# Side-chain requirements at the interface between a minibinder and a fish avidin

The starting design is a 91-residue helical minibinder that has no well-defined position on its target, an avidin from Cypriniformes. All structures and effects described here derive from computational prediction and scoring of the interface, and none has been measured.

Target sequence: MEKGKGVNVTGKWTNELGSVMTLKENKKHQISGTYKNEAEFKFSNKKESDGPGESADLVGYTNTHLSKDKILTTTITFCMAWKDEGSCSAFSGQIFQDDKGADVMKTTWLLHSPVESQTHNWEATRVGENTFHRIKE

Starting binder sequence: NRERQRRLIEALDDLMDETIELFRSLEKRLAAVDDDSDDARRLRAAMTVAQYLFHAANVSRAVVFNDGSDATLDLAEALIATTISFIRANQ

Structure prediction before any mutation:
């Protein structure tokens, strides 16, 4: 079954916190790349990543779908493991275009920080949203 | 409203930690009472409410991060006030 082309997410992206990710998408809609936190949190002590300068490898997928109304959508998911705190992040979102046609990636993320037992698992996950924009080369 | 938004995000994040601390305090007190007592039932109920308040603060923080409208910030303030009252009542 043939689908129309969606947004290719290959490239560099930055978010509201100054984090930078570099994505590469292959022909099977699989993503690889890196996520680097280049700025300190301004809103809390919790981040999708720990500390300035920390980076992690990420993997994920895009999903491009053509609706019956001829609307082409591209959704995205990716995840990473952070070394220093033993936490993992997962992102889920969609790519849109703004009023000028520039790509905007809207995401919801989960950050799971390890806990000492199952009875404390309920406190392990932070949720948030990030908006990513492309970095021009 | 950006300063109000920033303050409320910090307050909600602090409350998430405070609900964790409350839950763990209640957990220790629960271990010290008879499991089949009225005190144990009251402590377990408060622990459940602390969990719900943690999740509400978690989601509210995400919403406030993306929407600094007065209506959104007013609702976040109401949640903060309710959560603080619950914590104080159960310390």
């Amino acid at each position: 079954m043939e689908k129309g082309k969606g947004v290719n997410v290959t490239g560099k992206w930055t978010n509201e916190l100054g984090s930078v990710m570099t994505l590469k998408e292959n022909k099977k809609h699989q993503i690889s790349g890196t996520y680097k936190n280049e700025a300190e949190f301004k809103f809390s002590n919790k981040k999708e990543s720990d500390g300035p300068g920390e980076s992690a490898d990420l993997v994920g997928y895009t999903n491009t779908h053509l609706s019956k109304d001829k609307i082409l959508t591209t959704t995205i998911t990716f995840c990473m493991a952070w070394k220093d705190e033993g936490s993992c992040s997962a992102f889920s979102g969609q790519i849109f275009q703004d009023d000028k046609g520039a790509d905007v990636m809207k995401t919801t993320w989960l950050l799971h920080s390890p806990v000492e037992s199952q009875t404390h698992n309920w406190e392990a996950t932070r949720v948030g949203e990030n908006t990513f924009h492309r970095i021009k080369e | 409203n950006r300063e109000r938004q920033r303050r409320l995000i910090e307050a909600l994040d602090d409350l998430m930690d405070e609900t964790i601390e409350l839950f763990r305090s209640l957990e220790k007190r629960l271990a010290a009472v008879d499991d089949d007592s009225d005190d144990a039932r009251r402590l377990r109920a408060a622990m459940t409410v602390a969990q719900y308040l943690f999740h509400a603060a978690n989601v509210s923080r995400a919403v406030v991060f993306n929407d600094g409208s007065d209506a959104t910030l007013d609702l976040a303030e109401a949640l903060i006030a309710t959560t603080i009252s619950f914590i104080r009542a159960n310390q």

Each variant is compared with the parent sequence, the best design obtained up to that point. Mutations are always in the binder.

## The second helix and its surroundings

Q51Y is predicted to weaken binding, and the starting design remains the parent sequence. The mutation replaces an amide in the binder's second helix with a larger aromatic ring. Neither design can be placed reliably on the target, so contacts cannot explain the difference.

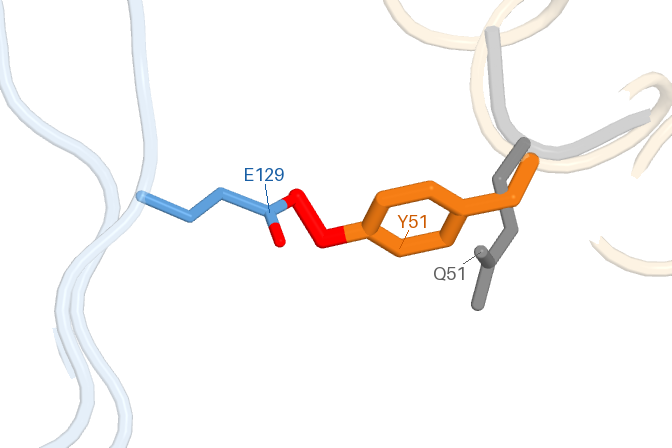
Q51Y near target Glu129, with the old binder laid onto the new pose and, as in all close-ups, the old side chain gray, the new one orange and target residues blue. Only one of the repeated predictions is pictured each time, with dashes for its possible hydrogen bonds; some don't hold up in repeat predictions, and the text doesn't count them.

F65W is predicted to strengthen binding. The binder now adopts a defined pose in which Trp65, in the second helix, lies against target Glu16, Leu17 and Phe43 and hydrogen-bonds to Glu16 and the backbone of Glu129. Tryptophan offers a broader ring than phenylalanine and adds an NH donor, which probably suits this partly apolar, partly acidic patch. F65W is carried forward.

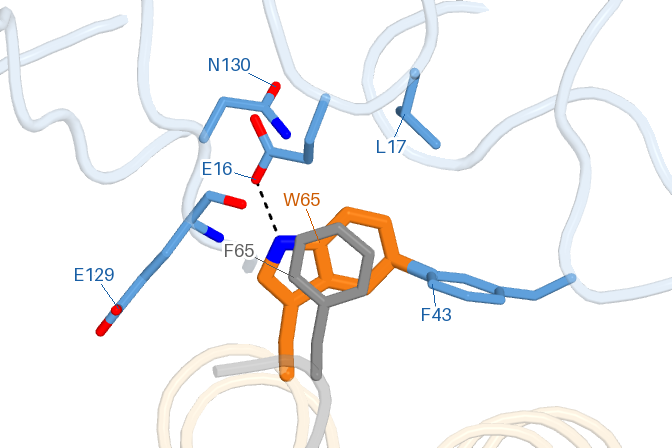
F65W among target Glu16, Leu17, Phe43, Glu129 and Asn130.

With D14E+D17K+F54L, predicted affinity falls sharply. In the parent sequence, Asp14 and Asp17 of the first helix form salt bridges with target Lys46, and Asp17 also pairs with target Arg126, while binder Phe54 rests against target Trp122 and Glu123. The variant loses its defined pose. A lysine facing basic residues and the removal of an aromatic ring are both plausible causes, but their effects cannot be separated here.

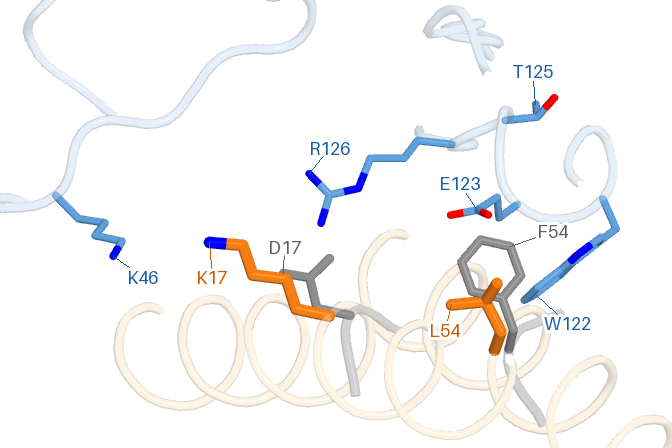
F54L and D17K with target Lys46, Trp122, Glu123, Thr125 and Arg126.

A62M is predicted to stabilize the complex and joins the parent sequence. Ala62, in the second helix, only just reaches the target strand at Val127, Gly128 and Glu129, whereas Met62 lies along it. Because glycine has no side chain, the long, flexible methionine probably fills space over the strand that alanine leaves empty.

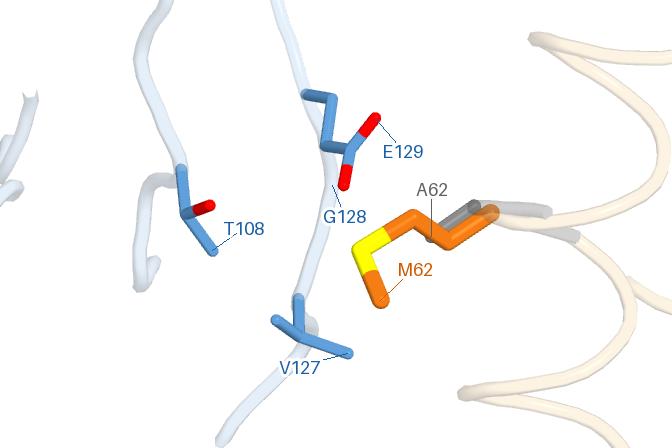
A62M beside target Thr108, Val127, Gly128 and Glu129.

## The first helix and the adjoining loop

M16D brings a large predicted loss. Binder Met16 leans against target Arg126, and with aspartate in its place the binder can no longer be positioned with confidence. Although an acid beside an arginine might seem favorable, this position appears to need apolar contact, which a short carboxylate that is costly to desolvate cannot provide.

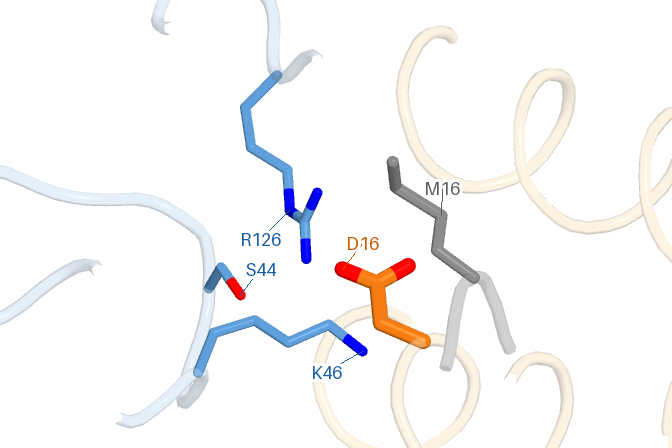
M16D near target Ser44, Lys46 and Arg126.

F23N leaves predicted affinity essentially unchanged, and the parent sequence keeps phenylalanine. Both Phe23 and the smaller, polar Asn23 contact target Trp122, which suggests that this first-helix position does not require an aromatic ring.

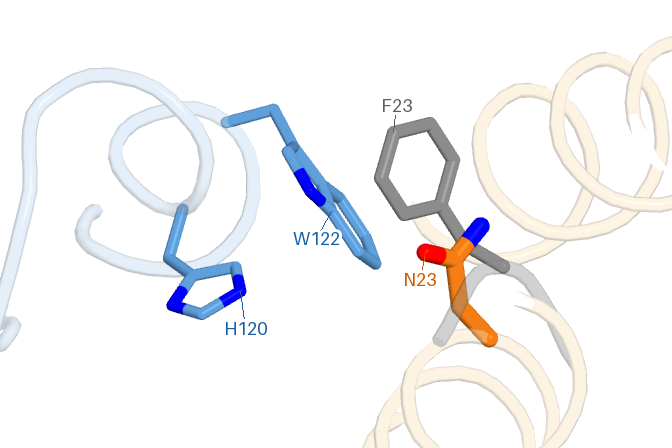
F23N beside target His120 and Trp122.

D35G is predicted neither to stabilize nor to destabilize the complex appreciably, and it is not retained. The position lies in a binder loop, where neither aspartate nor glycine makes lasting contact with the target.

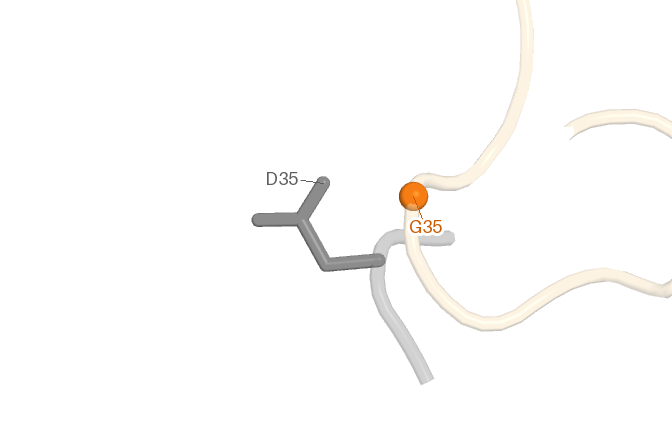
D35G, with no target residue close enough to be drawn.

## Around target Trp122 and the neighboring strand

Q51L is predicted to weaken binding severely. In the parent sequence Gln51 sits against target Trp122, but the leucine variant has no reliable placement. Greater hydrophobicity beside a tryptophan is therefore not automatically useful. The slender, polar glutamine may fit where a branched or bulky side chain does not, a reading also compatible with Q51Y.

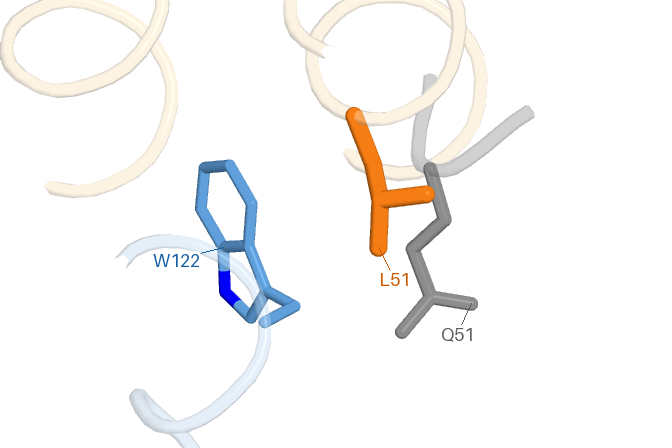
Q51L next to target Trp122.

For N58A, predicted affinity falls steeply. Asn58, in the second helix, hydrogen-bonds to the backbone of target Thr125 and Val127, and the defined pose disappears when it becomes alanine. An amide can both donate and accept hydrogen bonds, so it probably holds the helix in register with the target strand in a way that a methyl group cannot.

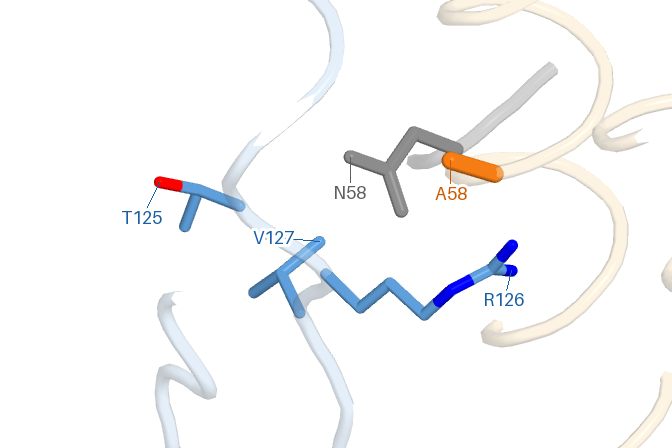
N58A facing target Thr125, Arg126 and Val127.

R61T is predicted to destabilize the complex. Binder Arg61 hydrogen-bonds to the backbone of target Val127, despite lying near the positive charge of target Arg126, whereas Thr61 only grazes Val127. Nearby, binder Trp65 gains packing against target Glu129 while binder Asn66 loses it. The reach and hydrogen bonding of arginine appear to outweigh any repulsion, and Arg61 stays.

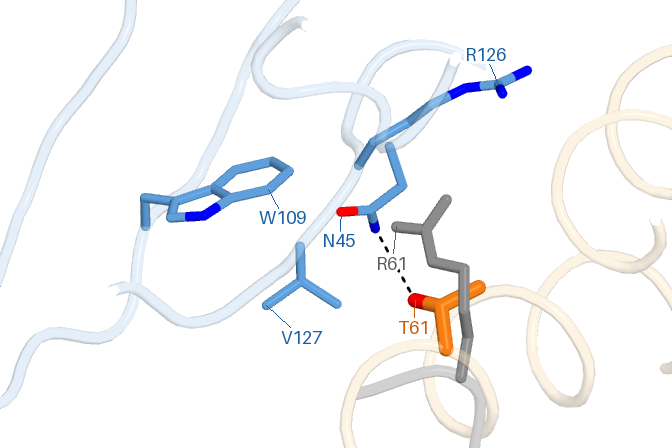
R61T with target Asn45, Trp109, Arg126 and Val127.

F23L+E27Y+Q51M produces a large predicted loss. In the parent sequence, Phe23 and Gln51 contact target Trp122 and Glu27 hydrogen-bonds to target His120; the variant has no dependable pose. The earlier tolerance of F23N and sensitivity of position 51 make Q51M a reasonable suspect, but no mutation is isolated, and losing the glutamate could also matter.

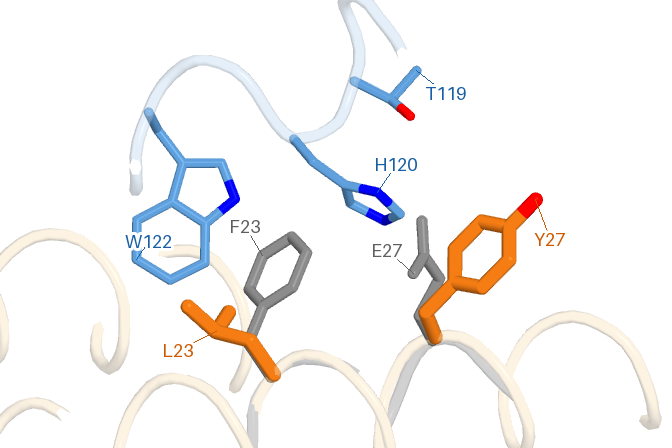
E27Y and F23L near target Thr119, His120 and Trp122, with the variant laid onto the earlier design's pose.

F54L alone is predicted to destabilize the complex greatly. Binder Phe54 lies against Trp122 and Glu123 in a target helix, and with leucine the binder's placement becomes uncertain. Leucine is also hydrophobic, so the flat aromatic surface is probably what matters. This mutation could account for the predicted loss with D14E+D17K+F54L, which leaves the effects of the aspartate replacements unresolved.

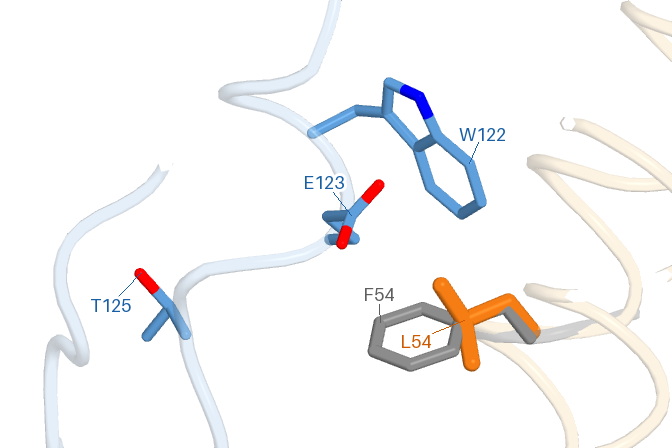
F54L beside target Trp122, Glu123 and Thr125, with the variant laid onto the earlier design's pose.

## The ends and margins of the interface

With R7A+F23Y+N66G, predicted affinity rises, and all three mutations enter the parent sequence. Position 7, in the first helix, has no persistent target contact before or after. Tyr23 preserves the contact with target Trp122, and nearby binder Glu27 gains packing against target His120. In the second helix, Gly66 gives up the hydrogen bond and most of the contact that Asn66 makes with target Glu129. A closer fit around His120 may contribute, but the predicted gain cannot be assigned to any one mutation.

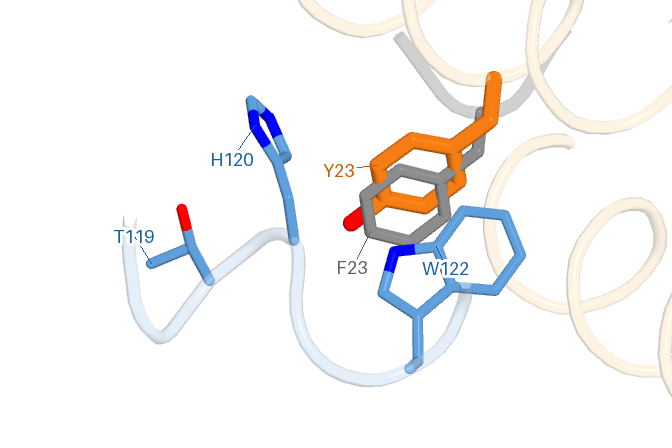
F23Y with target Thr119, His120 and Trp122.

R24D+M62V+W65K is predicted to weaken binding greatly. Binder Arg24 rests against and hydrogen-bonds to target His120 and forms a salt bridge with target Glu123. Asp24 instead sets a negative charge beside that glutamate, and binder Glu27 also loses its hold on His120. Val62 still contacts the same strand residues as methionine. Lys65 forms a salt bridge with target Glu16 and keeps the hydrogen bond to the Glu129 backbone, but lacks tryptophan's packing against Leu17 and Glu129. Both ends of the interface are disturbed, and the new salt bridge apparently cannot compensate.

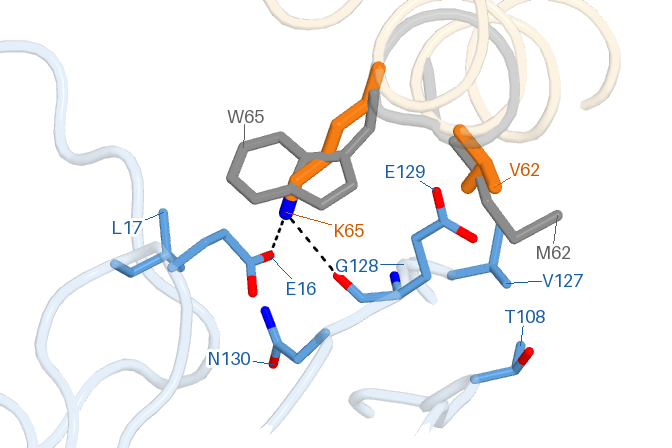
W65K and M62V among target Glu16, Leu17, Thr108 and Val127 through Asn130.

S37D gives no appreciable predicted gain or loss, so the parent sequence is unchanged. Neither serine nor aspartate engages the target consistently from this binder loop position, much as at position 35.

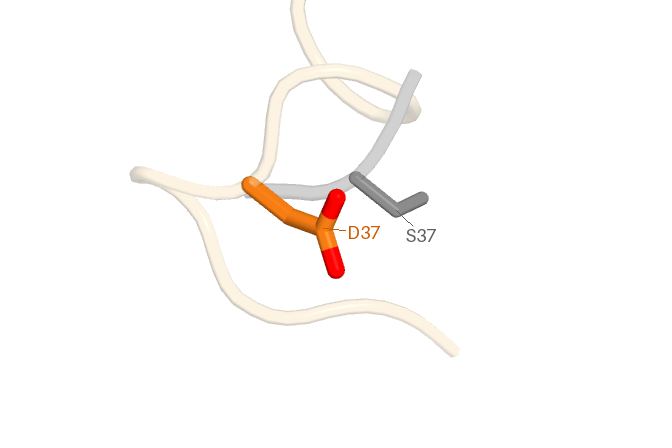
S37D, with no target residue near enough to appear.

D17E+H55Q+W65I is predicted to destabilize the complex severely. In the parent sequence, Asp17 pairs with target Arg126, His55 only brushes target Trp122, and Trp65 spans target Glu16, Leu17 and Glu129. The variant lacks a well-defined pose. Isoleucine has neither the broad ring nor the side-chain donor of tryptophan, making W65I a likely contributor, although the longer acid at position 17 and the change at 55 cannot be excluded.

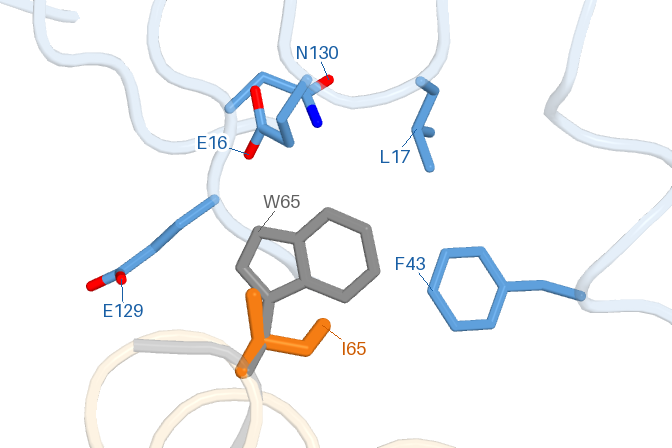
W65I near target Glu16, Leu17, Phe43, Glu129 and Asn130, with the variant laid onto the earlier design's pose.

With D13Y+R24Q+R61A, predicted affinity falls sharply. Tyr13 trades the salt bridge between Asp13 and target Arg126 for packing against target Phe41 and Arg126 and a hydrogen bond to the Val127 backbone. Binder Ile9, Glu10 and Trp65 also come into contact with Phe41. However, Gln24 scarcely reaches target His120 and Glu123, Ala61 disengages, Glu27 releases His120, and Trp65 loses its hydrogen bond to target Glu16. The new packing seems a poor exchange for these polar interactions, though each mutation's share is unknown.

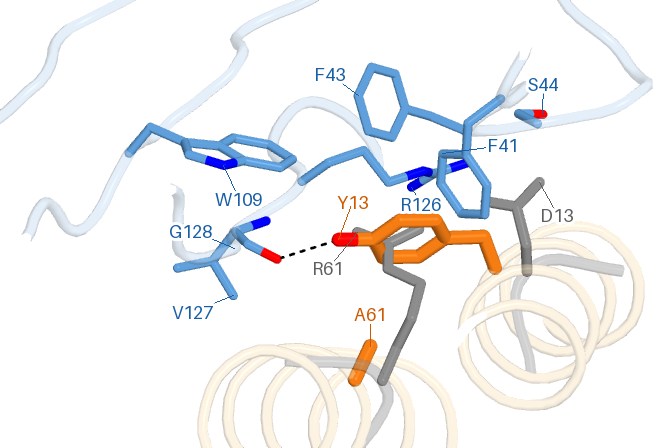
D13Y and R61A among target residues including Phe41, Phe43, Trp109, Arg126 and Val127.

## The interface as a whole

The best design is the one obtained with R7A+F23Y+N66G, which also inherits F65W and A62M. It shows a large predicted gain over the starting design and has a confidently modelled interface.

Final binder sequence: NRERQRALIEALDDLMDETIELYRSLEKRLAAVDDDSDDARRLRAAMTVAQYLFHAANVSRMVVWGDGSDATLDLAEALIATTISFIRANQ

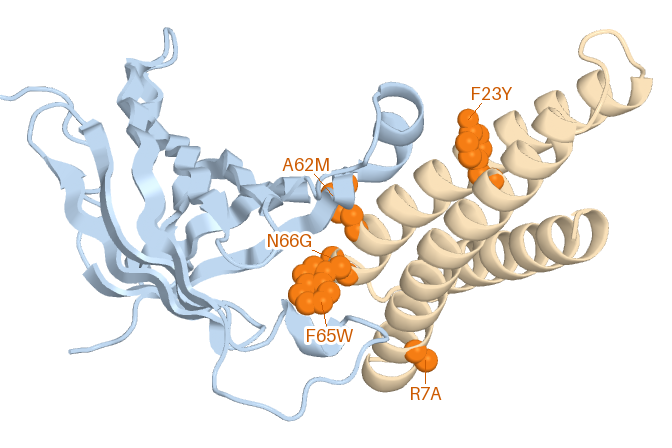
The whole final complex, with the target pale blue, the binder pale orange and side chains that differ from the start as orange spheres.

The predictions favor a binder whose first two helices cover the target from His120 to Glu129 and reach the loop at Glu16 and Leu17. The clearest evidence concerns the binder's second helix: tryptophan at 65 for combined packing and hydrogen bonding, methionine at 62 to cover the strand, and Asn58 and Arg61 to engage its backbone. Beside target Trp122, an aromatic ring at 54 and glutamine at 51 are preferred.

On the first helix, the predictions favor apolar Met16 against target Arg126, with acidic Asp13 and Asp17 supplying salt bridges. Binder Arg24 and Glu27 complement the target patch at His120 and Glu123, although these charged positions are varied only in combinations. Binder Ile9 contacts target Phe43, and Ile20 contacts target Trp122 and Glu123, but neither is tested. Position 23 tolerates some variation, and the loop mutations at 35 and 37 make little difference.

The predictions disfavor shortening the side chains that reach the target backbone, placing an acid at 16, and substituting leucine at 51 or 54. With less certainty, they also argue against reversing the charges that face target Arg126 and Glu123, replacing Trp65, or gaining peripheral packing at the expense of established polar contacts.